# Nanobody mutations against a putative bacterial pterin-4-alpha-carbinolamine dehydratase

Target sequence: MTELAQQKCQPYQSGSSPITAEEITALQAKIPDWNLLEYEGIPRLQKLYKFANFQGAIAFTNAVGEAAEKEGHHPALLTEWGKVTVSWWTHDVGGLHQNDFIMAARTDDIYRQQNA

Starting nanobody, numbered sequentially: EVQLVESGGGLVQPGGSLRLSCAASGFTLSNYGMAWFRQAPGKEREGVSGIRIKLGLTYYADSVKGRFTISSDNAKNTVYLQMNSLRPEDTAVYYCARVKMRLNGKGTELEAEYWGKGTLVTVSS

The predicted pose of the binder on its target:
Amino acid sequence: MTELAQQKCQPYQSGSSPITAEEITALQAKIPDWNLLEYEGIPRLQKLYKFANFQGAIAFTNAVGEAAEKEGHHPALLTEWGKVTVSWWTHDVGGLHQNDFIMAARTDDIYRQQNA
Amino acid sequence: EVQLVESGGGLVQPGGSLRLSCAASGFTLSNYGMAWFRQAPGKEREGVSGIRIKLGLTYYADSVKGRFTISSDNAKNTVYLQMNSLRPEDTAVYYCARVKMRLNGKGTELEAEYWGKGTLVTVSS
Repeated sequence: MTELAQQKCQPYQSGSSPITAEEITALQAKIPDWNLLEYEGIPRLQKLYKFANFQGAIAFTNAVGEAAEKEGHHPALLTEWGKVTVSWWTHDVGGLHQNDFIMAARTDDIYRQQNA
Repeated sequence: EVQLVESGGGLVQPGGSLRLSCAASGFTLSNYGMAWFRQAPGKEREGVSGIRIKLGLTYYADSVKGRFTISSDNAKNTVYLQMNSLRPEDTAVYYCARVKMRLNGKGTELEAEYWGKGTLVTVSS
């Protein structure tokens, strides 16, 4: 499990200060295969994962969903035959929070465990 | 209608400075990525600098790092490019663009959606 994935998610409040550009740069370096991009004007972390079939994609989707539920922080999951697109962002801050990076790192760990 | 109007170009000696402005209309600047590109005679248009205002993230091409600074004034819906220590190779038409920015471990990609008309910068002795 990566160092970032081991950090505990922290509670946040609506109207909390946004994550700074310096924090984003440091955290992005720890998950370099994730894309920071925009969807409908909201910044998000996004990564595409590939699988041999739909069954594997569904299993991964469910594992990420279980991890999300345990933390009370939920991603967008687009599951298709042989691929899952995962997006993390924090609606209440209008973009990104440290928790999004933590959950992205955990998503990577879940994928590695299933494809080890 | 999305419009981008550049200004501030001109003739300047090597080592000099210029500040370019890009007045945007038809959208709220802070909700988008913005960038400066340049095109020298006989060359392809290249990305120079970019900013994602909401996140405070900036990008600079290696050839301009330390010399150029991108910034914005959200109240004026305007993006700026401060160009210091200018060199003859900085001579180009400079274009403002609204862009989609993608950032990952391999770097920053800028995909232009809308372009300004351009402003000429000439750096000559």

The structures and binding effects reported here come from computation rather than measurement.

## CDR3 and CDR2 at the target's loops and helix

The first step is K106Y in CDR3. Its predicted consequence for complex formation is a large loss. Binder K106 has no consistent contact, whereas the tyrosine lies against target P32 and D33 and hydrogen-bonds to D33. These added contacts do not explain the loss, and the starting design remains the running best.

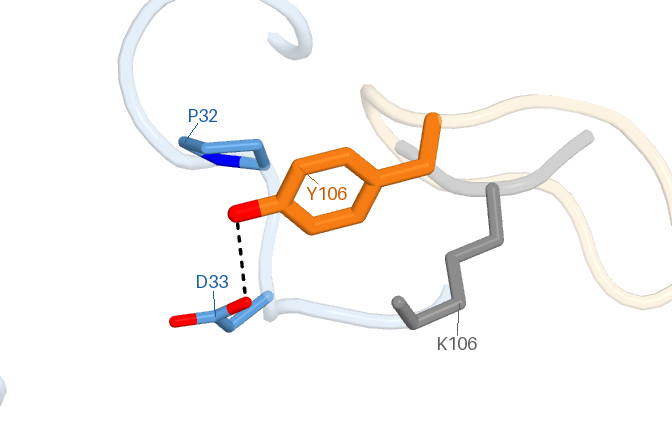
K106Y near target P32 and D33, with the old side chain gray, the new one orange and target residues blue. The close-ups each come from a single predicted structure, whose polar contacts are dashed; the text counts only contacts that most of the models share.

Following L57E in CDR2, the modelled complex is far less stable. Binder L57 rests against A21 and I24 on a target helix, and the glutamate variant cannot be placed reliably. A carboxylate is probably a poor partner for these nonpolar side chains.

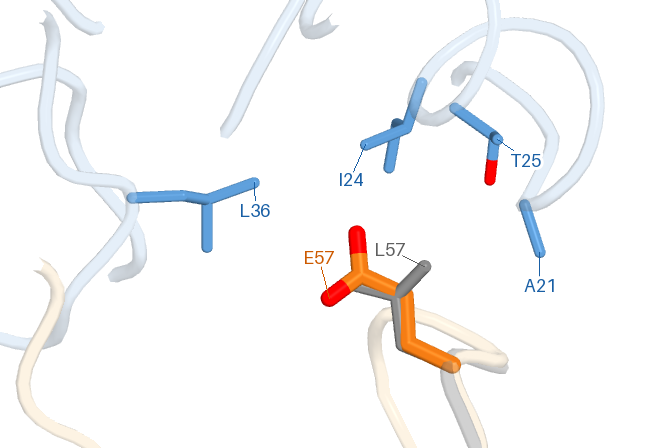
L57E, overlaid on the earlier pose, with target A21, I24, T25 and L36.

Swapped into the running best, G105H is predicted to impair binding severely. The backbone of binder G105 hydrogen-bonds to that of target P32, while the histidine variant has no dependable binding mode. The loop may need a conformation that glycine adopts more easily than other residues.

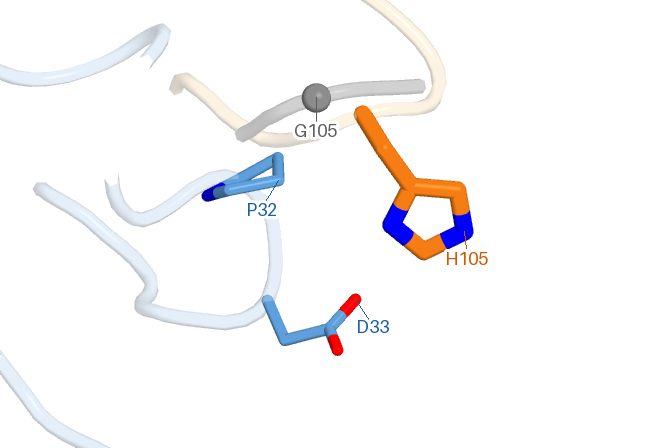
G105H beside target P32 and D33.

Next comes R52K/L55R/G56R in CDR2, and the computed effect on binding is again a large loss. In the running best, R52 lies against target E38, forms a salt bridge with it and hydrogen-bonds to the G41 backbone. Binder L55 sits among target I24, L36 and P43, and G56 only grazes A21. The variant's placement is uncertain. Arginine in that nonpolar patch is a plausible cause, but the mutations cannot be separated.

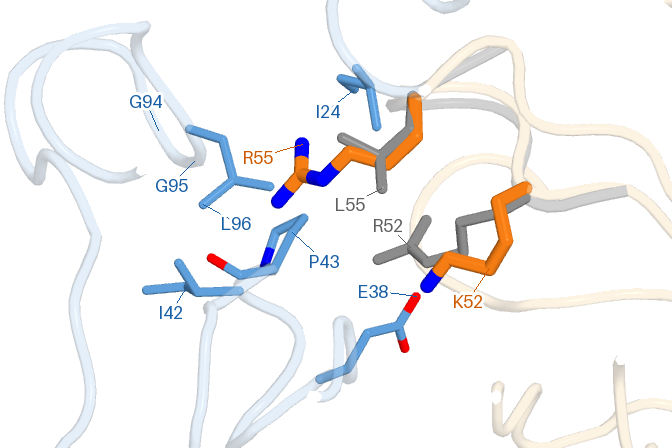
R52K and L55R, overlaid on the earlier pose, with target I24, E38, P43 and nearby residues.

Following L55E/L103Y/N104L, the complex is predicted to be much less stable. This step puts a charge in the same nonpolar patch and alters two CDR3 contact residues: L103 pairs its backbone with target L36, and N104 touches and hydrogen-bonds to target N35. No reliable arrangement emerges, and any of the three mutations could be responsible.

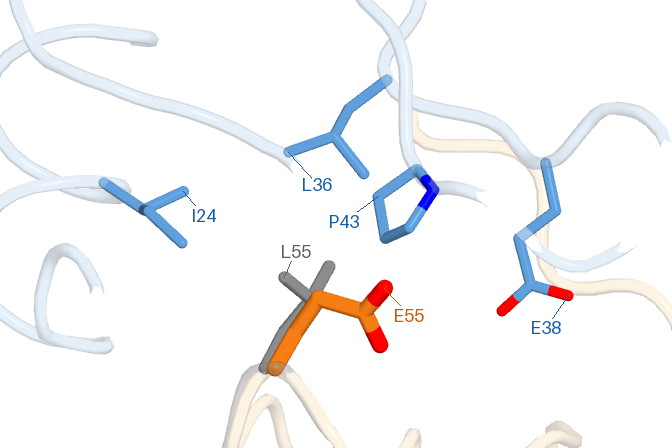
L55E, overlaid on the earlier pose, with target I24, L36, E38 and P43.

## Backbone pairing and nonpolar contacts around target L36

Introduced alone, L103I boosts predicted binding. The isoleucine keeps the backbone pairing with target L36 and adds a hydrogen bond from its backbone to target Q28, while binder N104 retains only its hydrogen bond to N35. Beta-branched residues favor extended conformations, which may suit a segment that pairs with a strand. L103I is carried forward into the running best.

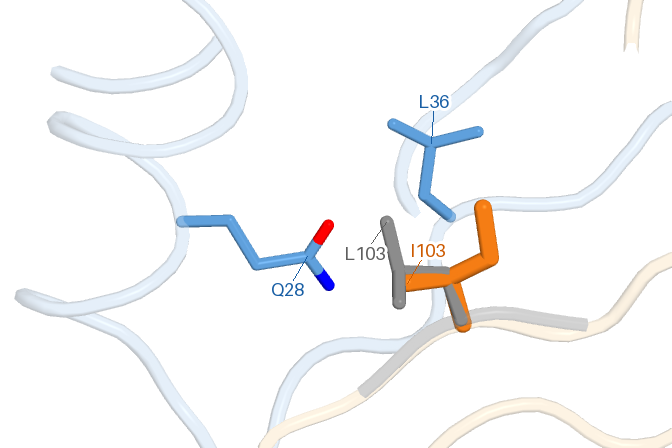
L103I with target Q28 and L36.

The same exchange in CDR2, L55I, has a plain loss as its modelled consequence. Leucine reaches target I24, L36 and P43, but isoleucine reaches only I24 and P43. The two are isomers, so this patch appears to select for shape as well as hydrophobicity.

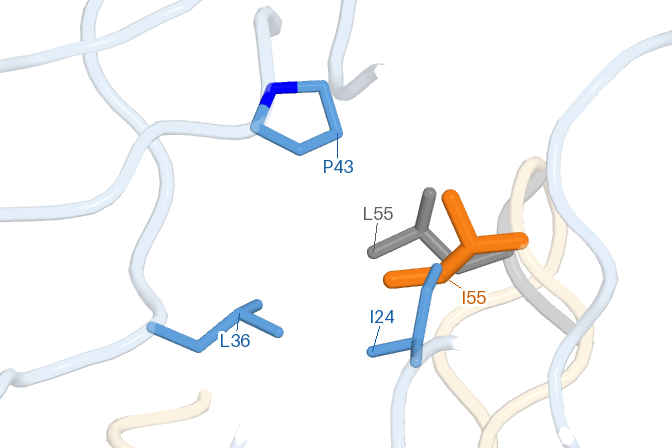
L55I with target I24, L36 and P43.

Following G105L, the computed complex is far less stable. The backbone hydrogen bond to target P32 survives, the leucine adds contact with P32, and binder N104 again nestles against target N35. The contacts therefore do not explain the result. Together with G105H, it suggests that a side chain here strains the loop.

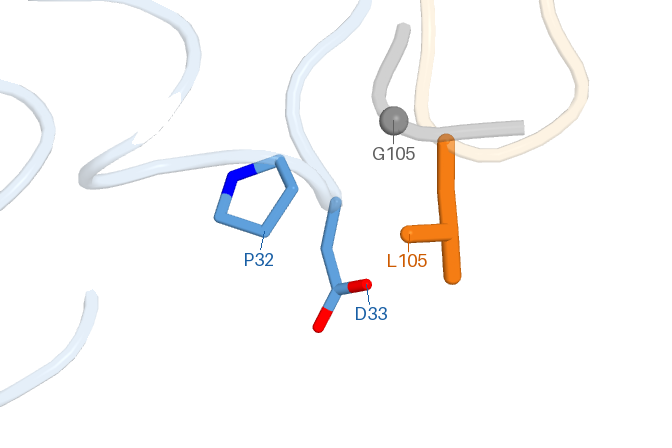
G105L beside target P32 and D33.

Placed in the running best, L57Y is expected to weaken binding sharply. Where leucine meets target A21 and I24, tyrosine only brushes A21, and binder L55 also loses its contact with I24. The ring may be too bulky to let CDR2 settle against the helix. As with glutamate, the surface seems better suited to an aliphatic side chain of moderate size.

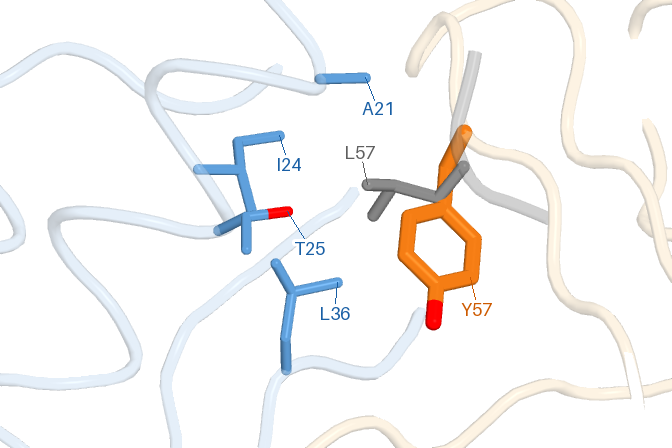
L57Y with target A21, I24, T25 and L36.

The next step is N104F, and its predicted consequence is a large loss. Phenylalanine cannot reproduce the asparagine's side-chain hydrogen bonding with target N35, and the variant's position on the target is unresolved. A small polar residue is probably needed here, which would also fit the earlier variant containing N104L.

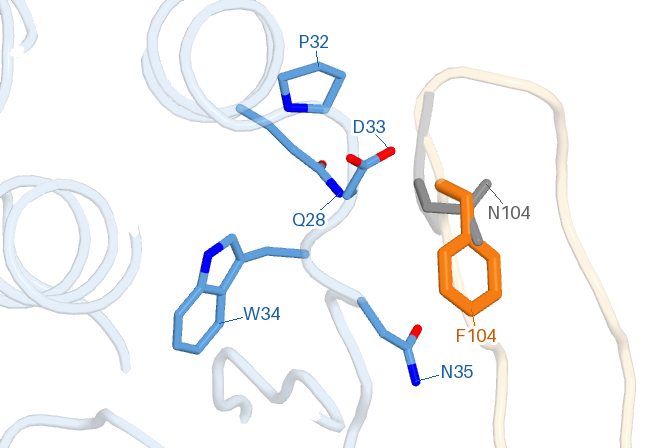
N104F with target Q28 and P32 through N35.

## The strand around target E38 and the CDR2 rim

Following R52W, the complex is predicted to be far more stable. In the running best, the arginine contacts target E38 and hydrogen-bonds to the G41 backbone. Tryptophan gives up that bond but spreads across target L36, L37, E38 and P43. Its broad ring likely buries more nonpolar surface, outweighing the lost charge next to an acidic residue. R52W joins L103I in the running best.

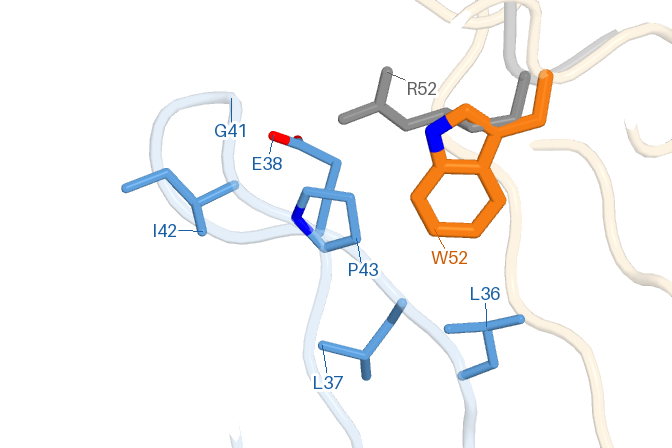
R52W with target L36, L37, E38, G41, I42 and P43.

Swapped into this design, K100L in CDR3 leaves predicted binding essentially unaltered. A salt bridge with target E38 gives way to nonpolar contact with the same residue. The two interactions seem to be worth about the same, perhaps because water competes for the charges. The running best keeps K100.

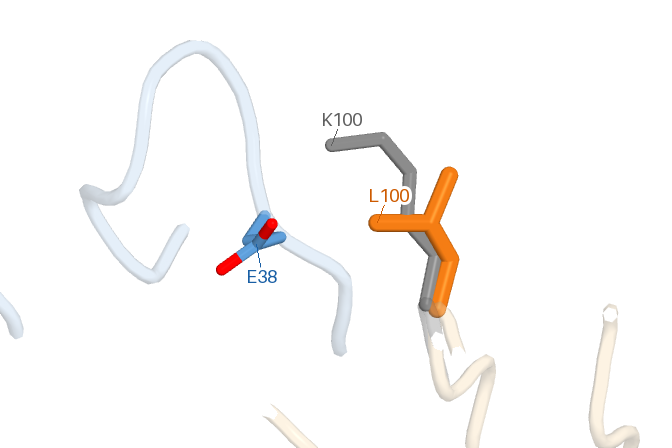
K100L beside target E38.

For G56Y, the computed consequence for complex formation is a loss. Both glycine and tyrosine make only marginal contact with target A21, so the contacts offer no explanation. Glycine may simply suit the bend of CDR2 better.

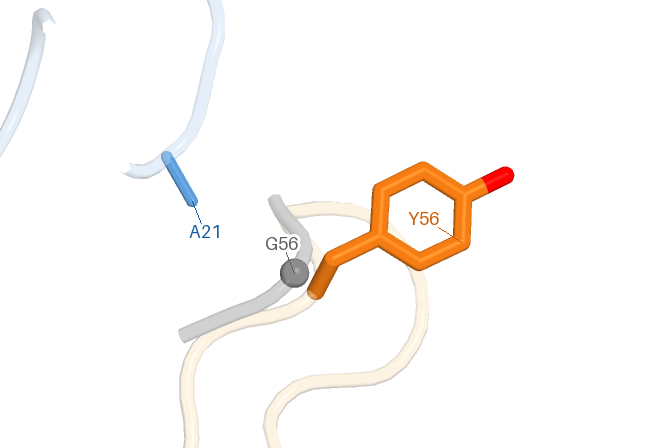
G56Y near target A21.

Following W52I/M101V/N104I, the modelled complex is much less stable. The step removes the tryptophan's broad contact, replaces a methionine that skims target L36, L37 and E38, and takes away the asparagine bonded to target N35. The variant has no well-defined placement. The single mutations at positions 52 and 104 make both sites plausible causes, though neither is isolated here.

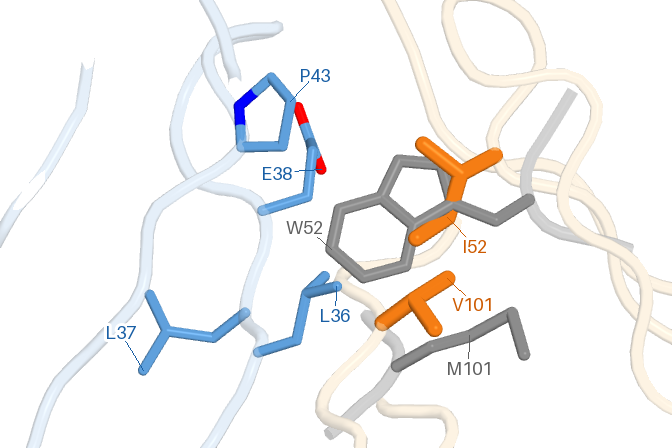
W52I and M101V, overlaid on the earlier pose, with target L36, L37, E38 and P43.

Added to the running best, S30T/G33P/R102I strengthens predicted binding. In CDR1, binder position 30 has no lasting contact before or after, while the new proline at binder position 33 meets target E38, which glycine did not. In CDR3, R102 hydrogen-bonds to target N35 and contacts N35 and L37, whereas isoleucine only rests against N35. Proline may stiffen CDR1 and isoleucine may favor an extended CDR3, but the gain belongs to the set as a whole. All three are carried forward.

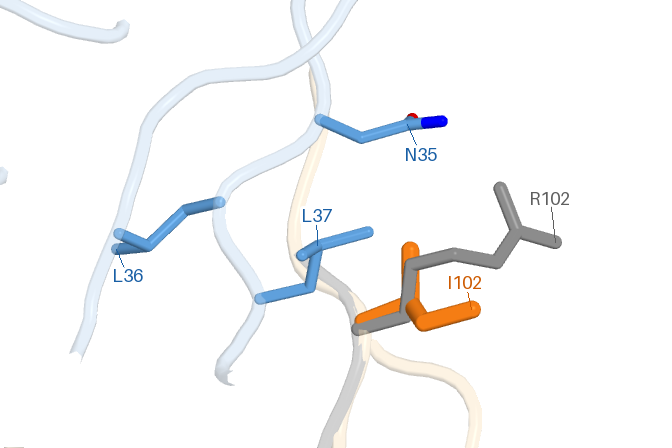
R102I with target N35, L36 and L37.

## The complete interface

The best design overall carries S30T/G33P/R52W/R102I/L103I. It is predicted to bind far better than the starting nanobody, and its interface is modelled with confidence.

Final sequence: EVQLVESGGGLVQPGGSLRLSCAASGFTLTNYPMAWFRQAPGKEREGVSGIWIKLGLTYYADSVKGRFTISSDNAKNTVYLQMNSLRPEDTAVYYCARVKMIINGKGTELEAEYWGKGTLVTVSS

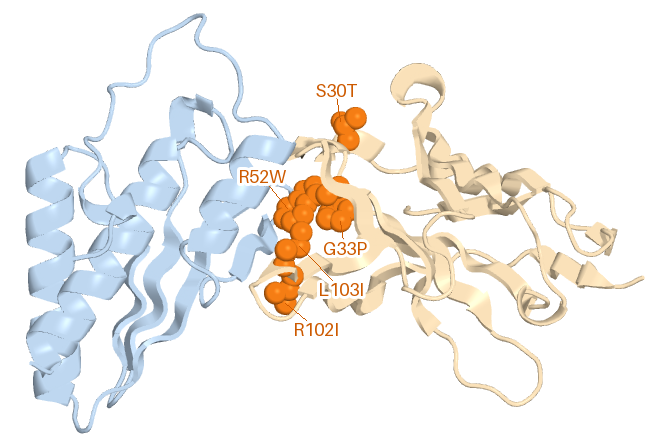
The final complex, with the target pale blue, the binder pale orange and side chains that differ from the start as orange spheres.

## What the target asks of a binder

The predictions favor nonpolar coverage of the target's L36–E38 strand, P43 and the nearby helix. On the binder, this means a broad aromatic ring at 52, leucine at 55 to reach target I24, L36 and P43, and leucine at 57 against target A21. In CDR3, they favor isoleucine at 103 for backbone pairing with target L36, asparagine at 104 to hydrogen-bond with target N35, and glycine at 105 beside target P32. Binder T30, P33 and I102 are supported only as a group, and position 100 accepts either lysine or leucine.

The predictions argue against charge or a bulky ring at binder position 57, isoleucine at 55, replacement of the glycines at 56 and 105, a large nonpolar residue at 104, and tyrosine at 106. Charge at 55 also looks unfavorable, although it appears only alongside other mutations. Added contacts alone do not ensure better predicted binding to this target.